Designing a minibinder against Imm1

The target is immunity protein Imm1 from Actinomycetes.

Target sequence: MVLRAELRYRRDRIDRPDYLNSLEEVDTLIDELLASPANENLAQIIHLDRETIRLNIPGGRGTEIPDHEFQVGVDKELQVGVLLFIDRSGNFVTAGPANSRNAPEYYLAGHWSQFPDQVEISIDLVREAVKEFLASGGKRPACVSWKNQYPDD

Starting binder sequence: MKKFTAKDAKKLRRALNHGVSLDDIEEIVELVEEALSSGDSEYSDIVGRMATYLKVHYGIDVKVLR

Modelled complex:
């Protein structure tokens, strides 16, 4: 059985994504992210079994995007990571321990992202969640705790 | 012509912090393109960061309109 997800995290491959085709490749990905420069420590993963959404961009420009996005970040020095999952039901980020750090920063292909307070989990959980995401056909992993929170005005 | 406001900037900052909601992407593209076309430098940092986010995460190239 071929499990298929599209993968982006390296600056030089944004236009040419890599792929995940097996659960073993998840561990390779996490190891590569941990070994990557700190400004390439966040990956986007799109499951290819899921549908796309058609957008109507201004000026009559139509385009299609995935109906979800899964982000996977790791911090080698702290040995923690973060997960973000977006689909039609909302935007979700992992719930980490109350004493974990505030507002951690991660970089996808050199581009800065700041996450909410206390969102980081163990690398072991990151590995488990990404494998569940791949095996489930792109569903939000159930093996970690999530929160859906937006700041008020 | 609609002027980009502090409320618009707050919306973009929330999206950068929590990921862009799929329901909001069309509106966010419009806001970014309007802000870039106006040449207003007041919010150029947050607008530029959102334009990069759209390109990196969704492959969307925002346009500067005249």
């Amino acid at each position: 059985m071929v499990l298929r997800a599209e993968l982006r995290y390296r600056r030089d491959r944004i236009d040419r994504p890599d792929y995940l085709n097996s659960l073993e490749e998840v561990d390779t990905l996490i190891d590569e992210l941990l070994a990557s420069p700190a400004n390439e420590n966040l990956a986007q993963i799109i499951h290819l079994d899921r549908e796309t959404i058609r957008l109507n961009i201004p000026g009559g420009r139509g385009t299609e995007i995935p109906d979800h996005e899964f982000q996977v970040g790791v911090d080698k020095e702290l040995q923690v990571g973060v997960l973000l999952f977006i689909d039609r039901s909302g935007n979700f980020v992992t719930a980490g321990p109350a004493n974990s750090r505030n507002a951690p920063e991660y970089y996808l292909a050199g581009h800065w992202s700041q996450f909410p307070d206390q969102v980081e989990i163990s690398i072991d959980l990151v590995r488990e969640a990404v494998k569940e995401f791949l095996a489930s056909g792109g569903k939000r992993p159930a093996c970690v705790s999530w929160k859906n929170q937006y700041p008020d005005d | 012509m609609k002027k980009f406001t502090a409320k618009d900037a707050k919306k973009l900052r929330r999206a950068l912090n929590h990921g862009v909601s799929l329901d909001d992407i069309e509106e966010i593209v419009e806001l970014v393109e309007e802000a870039l076309s106006s040449g207003d430098s007041e919010y150029s940092d947050i607008v530029g960061r959102m334009a990069t986010y759209l390109k990196v995460h969704y492959g969307i190239d925002v346009k500067v309109l005249r």

All structures and binding outcomes here are a computer model's predictions, not measurements.

1. What happens when the starting binder receives H18Y in helix 1 and S21K in the following loop? Predicted affinity rises sharply, and this variant becomes the reference, the design on which further mutations are made. Y18 keeps the histidine's backbone hydrogen bond to target N91 and its packing against target Q149 and Y150, while also reaching target P116. Where S21 only grazed the target, K21 lies against Y150 and forms a salt bridge with target D153. Either mutation could account for the gain.

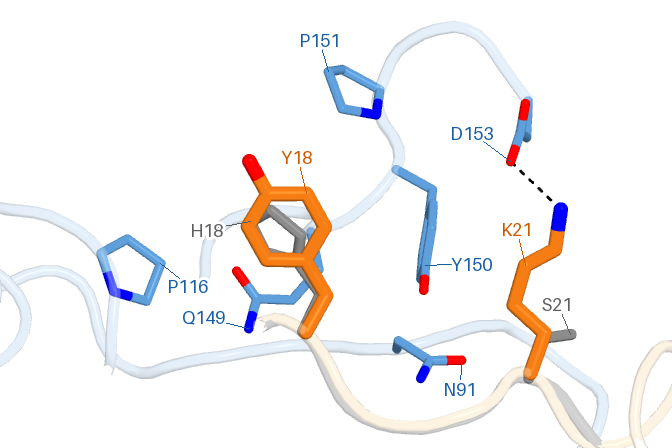
H18Y and S21K near target N91, P116, Y150 and D153, with old side chains gray, new ones orange and target residues blue. Each close-up shows one of several predicted models, with close polar atoms joined by dashes; the description keeps to bonds found in a majority of the models.

2. Does N17R in helix 1 change the ranking? Hardly at all, so the reference stays. Arginine is longer than asparagine and carries a positive charge, yet both merely brush target Q114 and Q149.

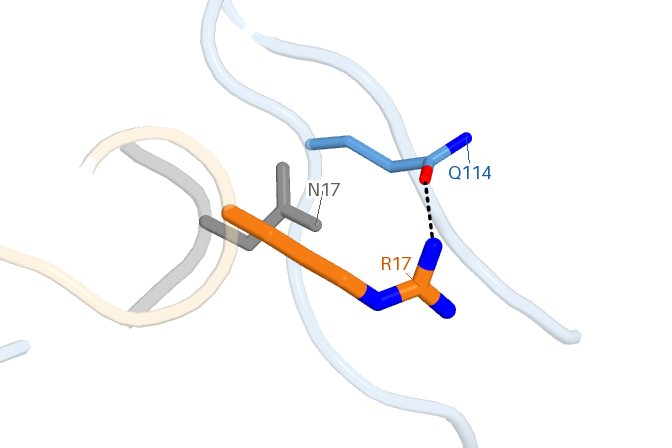
N17R beside target Q114.

3. How does V56D in helix 3 fare? It ranks lower and is dropped. V56 rests against target H111, whereas D56 hydrogen-bonds to it, and binder H57 gains contact with target L108. Removing water from a carboxylate is costly, so the new bond may not repay the loss of nonpolar packing.

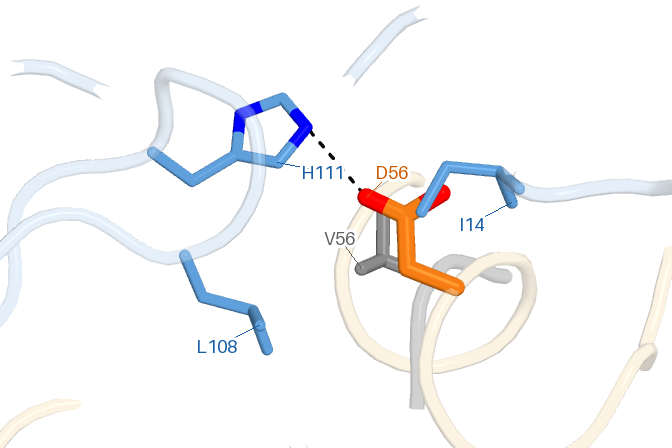
V56D with target I14, L108 and H111.

4. What comes of pairing N17M in helix 1 with V20K in the adjoining loop? The variant scores far below the reference and is discarded. In the reference, N17 lightly touches the target and the V20 backbone hydrogen-bonds to target N91. The mutated binder cannot be placed reliably, so there are no new contacts to explain the fall or assign it to either mutation.

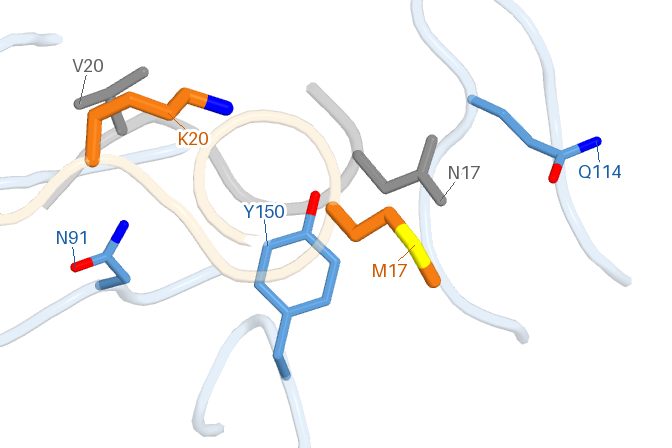
N17M and V20K with target N91, Q114 and Y150.

5. What if the same positions take N17R and V20P? This variant ranks higher and becomes the reference. P20 retains the backbone bond to target N91, and R17 remains at the fringe of the interface. Elsewhere, binder R14 gains a backbone bond to target Y150 and binder L22 meets target I53, although binder K63 approaches the like-charged target R61. Since N17R alone made no difference, proline is the likelier contributor, perhaps by stiffening the loop in a suitable shape.

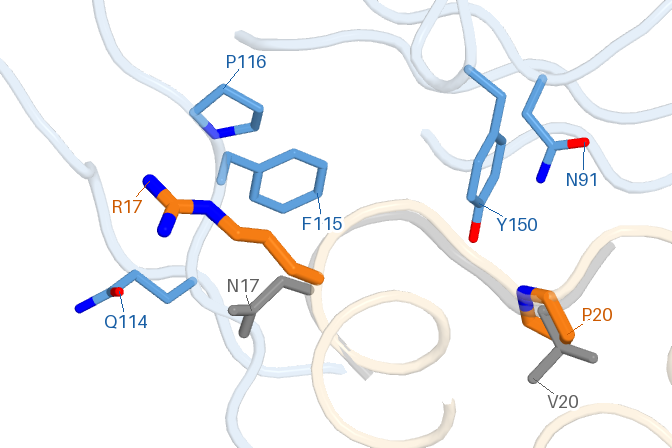
V20P and N17R near target N91, Q114, P116 and Y150.

6. What does the loop mutation K21W do? Predicted affinity falls steeply, and K21 is kept. Tryptophan lies against target G90, N91 and Y150, but gives up the lysine's salt bridge to target D153. Binder R14 also loses its backbone bond to Y150. A broad aromatic surface appears to be a poor substitute for a flexible, charged side chain here.

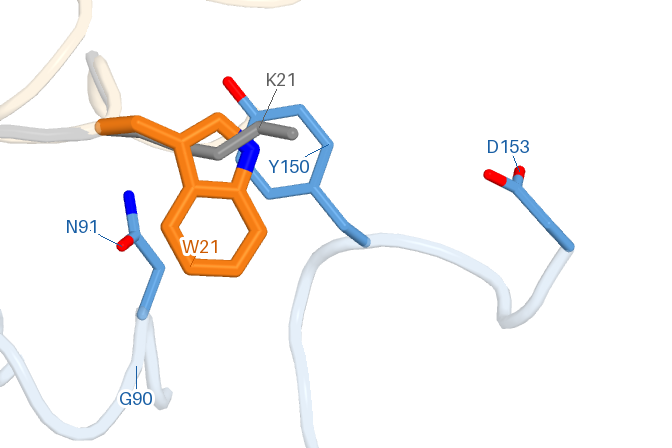
K21W among target G90, N91, Y150 and D153.

7. How does the binder respond to E26D in helix 2 with Y58I in helix 3? It ranks much worse, and neither mutation is kept. E26 lies against target L55 and N56 and hydrogen-bonds to the N56 backbone, while the shorter D26 holds no lasting contact. Y58 touches target I65 and hydrogen-bonds to target E69, while I58 meets L55 instead. The whole binder also sits differently, so both original residues may help position it, though their roles are not separated.

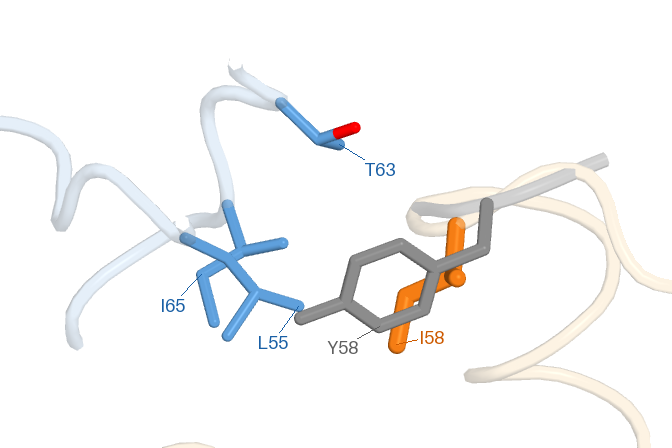
Y58I near target L55, T63 and I65, with the old binder superimposed on the new pose.

8. Where does Y18F in helix 1, combined with K21S in the loop, leave the design? It scores below the reference and is set aside. F18 keeps the tyrosine's contacts, but S21 loses the salt bridge to target D153 and only skims target N91 and Y150. This points to the missing lysine as the likelier cause, without proving it.

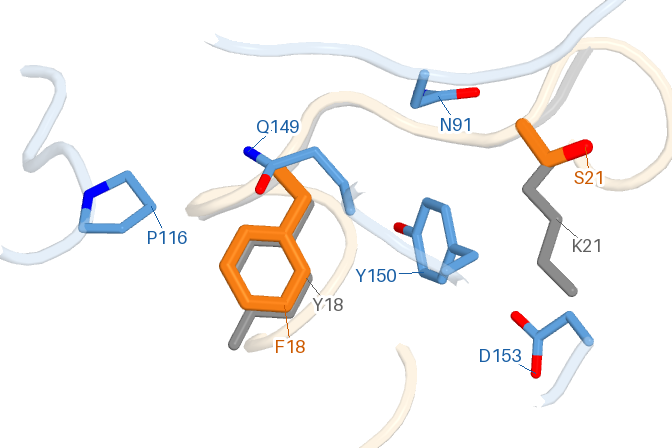
Y18F and K21S with target N91, P116, Q149, Y150 and D153.

9. Does E34N in helix 2 matter? The ranking is essentially unchanged, and E34 stays. Neither side chain makes sustained contact with the target, which probably explains why removing the charge has so little effect.

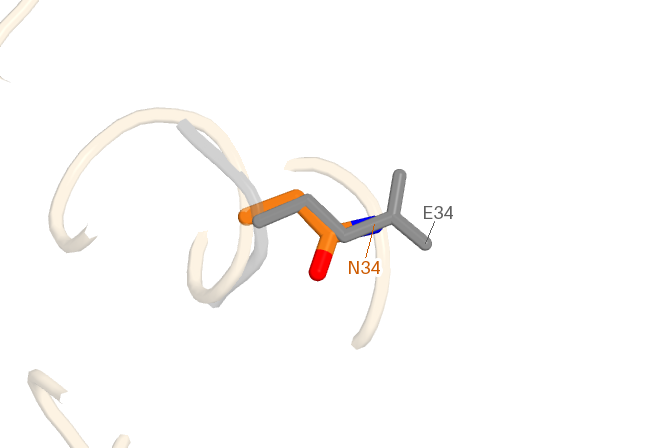
E34N, with no target residue near enough to draw.

10. What is the effect of D61E, in the loop after helix 3? Predicted affinity holds about level, so the reference stands. Glutamate adds reach while preserving the negative charge, but like aspartate it makes only glancing contact with target R61.

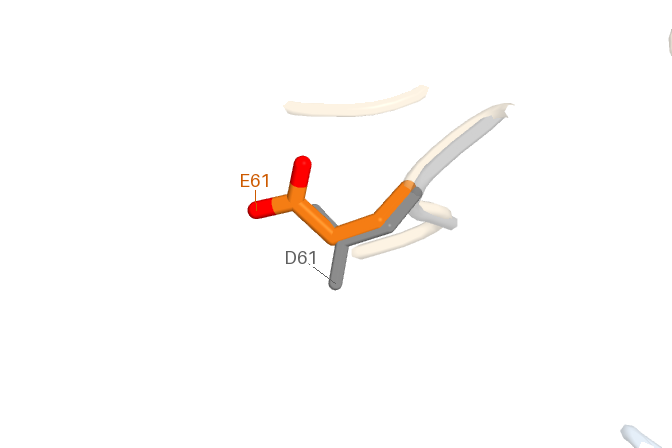
D61E, with no target residue within drawing range.

11. How does R14K in helix 1 compare? It scores about even with the reference and is not adopted. R14 packs against target Y150 and makes a backbone hydrogen bond to it, whereas K14 scarcely reaches it. Those contacts seem to contribute little in this setting.

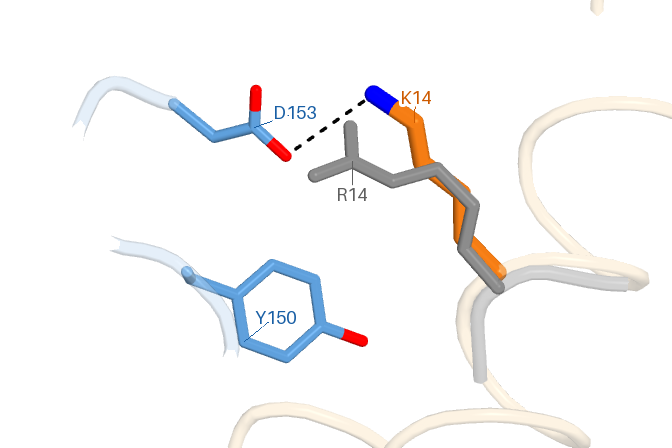
R14K beside target Y150 and D153.

12. What follows from Y18S in helix 1? The variant ranks better and takes over as the reference. Serine gives up contact with target P116 but keeps the backbone bond to target N91 and the packing against target Q149 and Y150, adding a hydrogen bond to Q149. Binder R14 trades its bond with Y150 for one to the Q149 backbone, binder I25 settles against target L55, and binder K63 draws away from target R61. A small polar residue may let the binder seat more comfortably than a ring does.

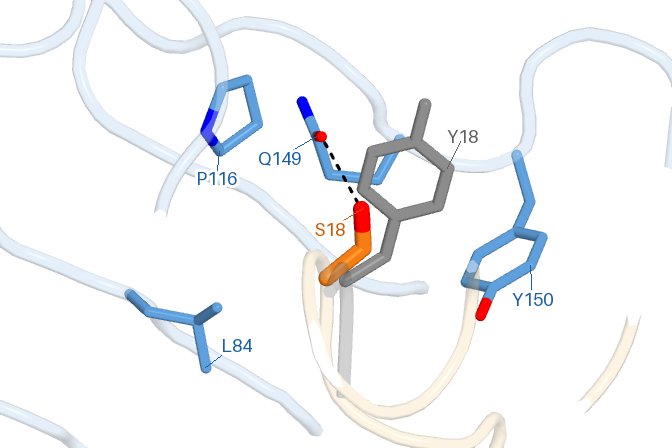
Y18S with target L84, P116, Q149 and Y150.

13. What do S18F in helix 1 and L22M in helix 2 do together? Predicted affinity falls, so S18 and L22 remain. F18 loses the serine's hydrogen bond to target Q149, and binder R14 shifts its bond from Q149 back to target Y150. M22 touches the same target residues as leucine: I53, D67, I86, D87 and R88. The lost bonds to Q149 offer one explanation, but a poorer fit by methionine cannot be excluded.

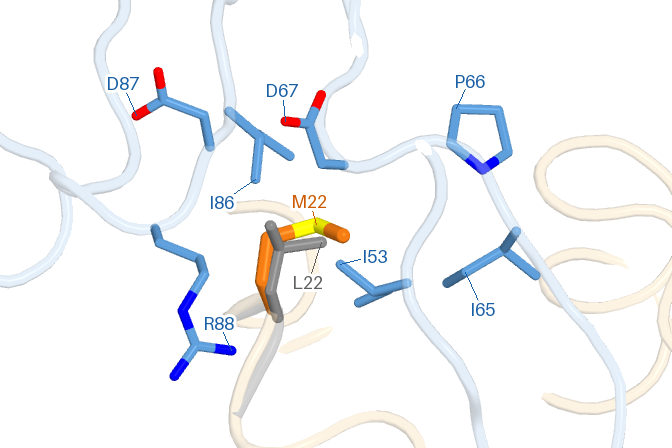
L22M among target I53, D67, I86, D87 and R88.

14. How do D61E and K63E, both in the loop after helix 3, affect the ranking? It stays much the same, and neither is carried forward. E63 forms a salt bridge with target R61, which K63 hardly reached, while E61 loses the backbone bond that D61 made to that arginine. The changes may cancel, or this charge pair may simply be worth little.

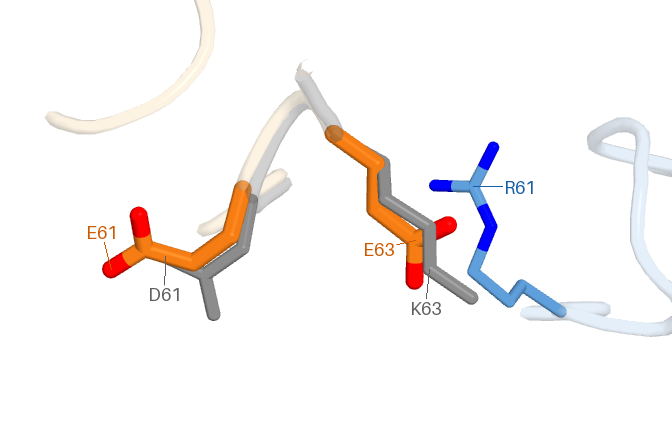
K63E and D61E beside target R61.

15. What happens with H57L in helix 3 and I60Y in the loop beyond it? The variant ranks far lower and is rejected. L57 keeps the backbone bond to target Q44 and lies against target E69 and L108, but cannot make the histidine's hydrogen bonds to target E69 and Q71. Binder Y53 also loses its bond to Q71. Y60 engages more than I60 did, touching target I57 and T63 and hydrogen-bonding to target R61. The lost polar network plausibly outweighs these additions, though neither mutation is tested alone.

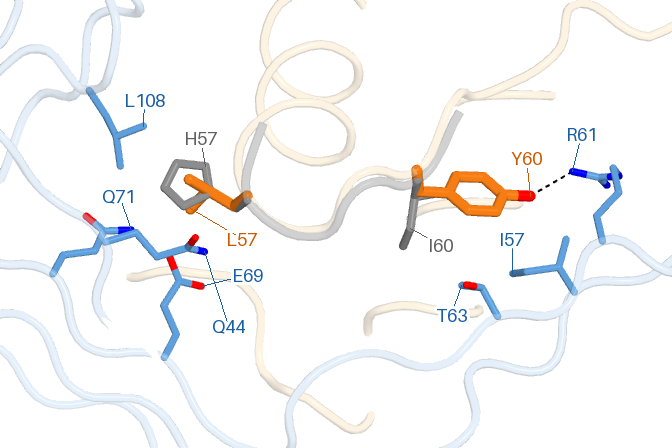
H57L and I60Y with target Q44, I57, R61, E69 and Q71.

16. How does I25W in helix 2 turn out? Predicted affinity drops sharply, and isoleucine stays. I25 rests against target L55, while the tryptophan variant has no dependable placement on the target. The large ring may not fit, but no contacts are available to confirm that.

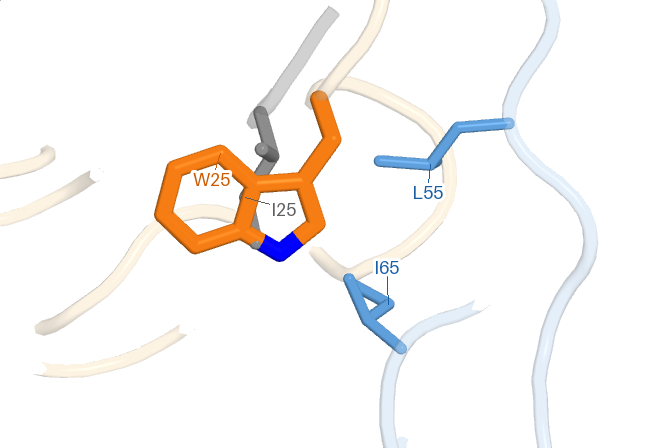
I25W near target L55 and I65.

17. What results from P20H in the first loop with Y53K in helix 3? The pair scores far below the reference and is not kept. H20 preserves the backbone bond to target N91 and adds one to target Y150. K53 lies against target H111, without the tyrosine's hydrogen bond to target Q71. Binder R14 and S18 both exchange their bonds to target Q149 for other partners. A looser loop, the loss of the tyrosine's bond, or both could be responsible.

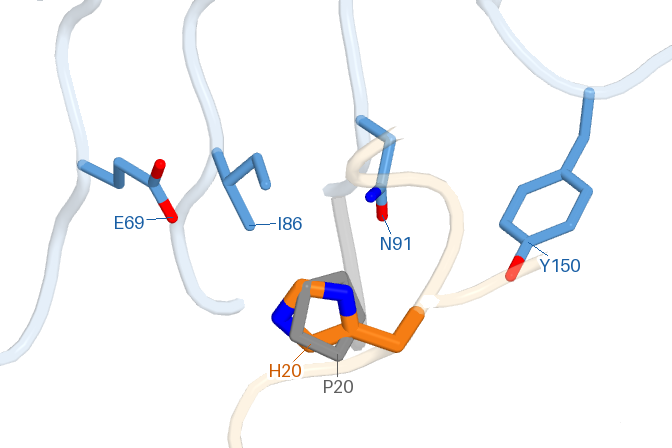
P20H with target E69, I86, N91 and Y150.

18. How does R14K in helix 1 fare alongside K21Y in the loop? The variant ranks much worse, leaving the reference in place. Y21 still lies against target Y150 and D153, but a hydrogen bond replaces the salt bridge to D153. K14 forms its own bridge to D153 while losing the arginine's bond to target Q149, and binder Y53 loses its bond to target Q71. R14K alone was neutral on an earlier reference, so K21Y is the likelier cause, and a bridge from position 14 apparently does not compensate.

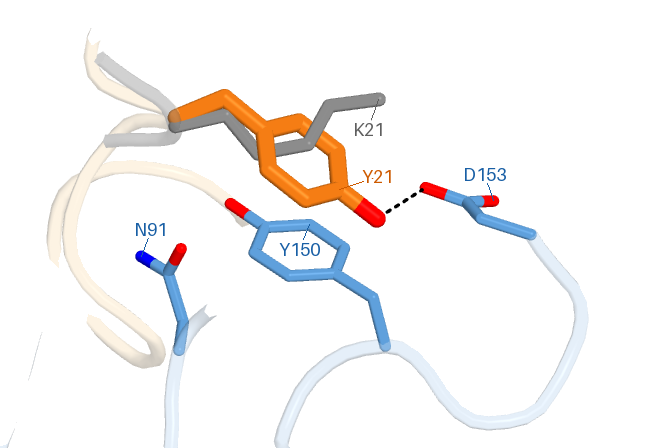
K21Y beside target N91, Y150 and D153.

The best design overall is variant 12, which carries N17R, H18S, V20P and S21K. It ranks far above the starting binder, and its interface is predicted with confidence.

Final binder sequence: MKKFTAKDAKKLRRALRSGPKLDDIEEIVELVEEALSSGDSEYSDIVGRMATYLKVHYGIDVKVLR

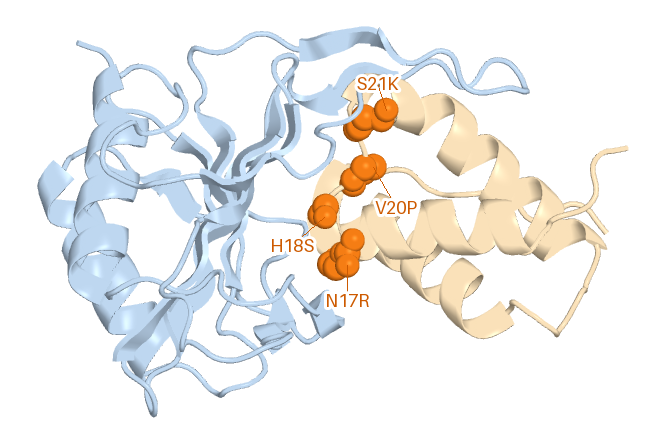
The final complex, with the target pale blue, the binder pale orange and side chains that differ from the start as orange spheres.

The predictions favor a binder whose first helix and following loop fit closely against target N91, Q149, Y150 and D153. That means a small hydrogen-bonding serine at position 18, proline at 20 within a run of backbone bonds to N91, and lysine at 21 to pair with D153. In helix 2, they favor keeping moderately sized aliphatic residues, L22 against target I53 and I86 and I25 against target L55, with E26 reaching the backbone of target N56. In helix 3, they favor nonpolar V56 against target H111, and the hydrogen-bonding rings of Y53, H57 and Y58 around target E69 and Q71. Support for binder positions 20, 22, 26, 53, 57 and 58 comes only from paired mutations and is less certain.

The changes tried at binder positions 34, 61 and 63 do little for predicted affinity, as do R14K and N17R on their own. The predictions argue against aromatic residues at 21, a bulky ring at 25, a negative charge at 56, and trading the hydrogen bonds to target E69 and Q71 for packing alone.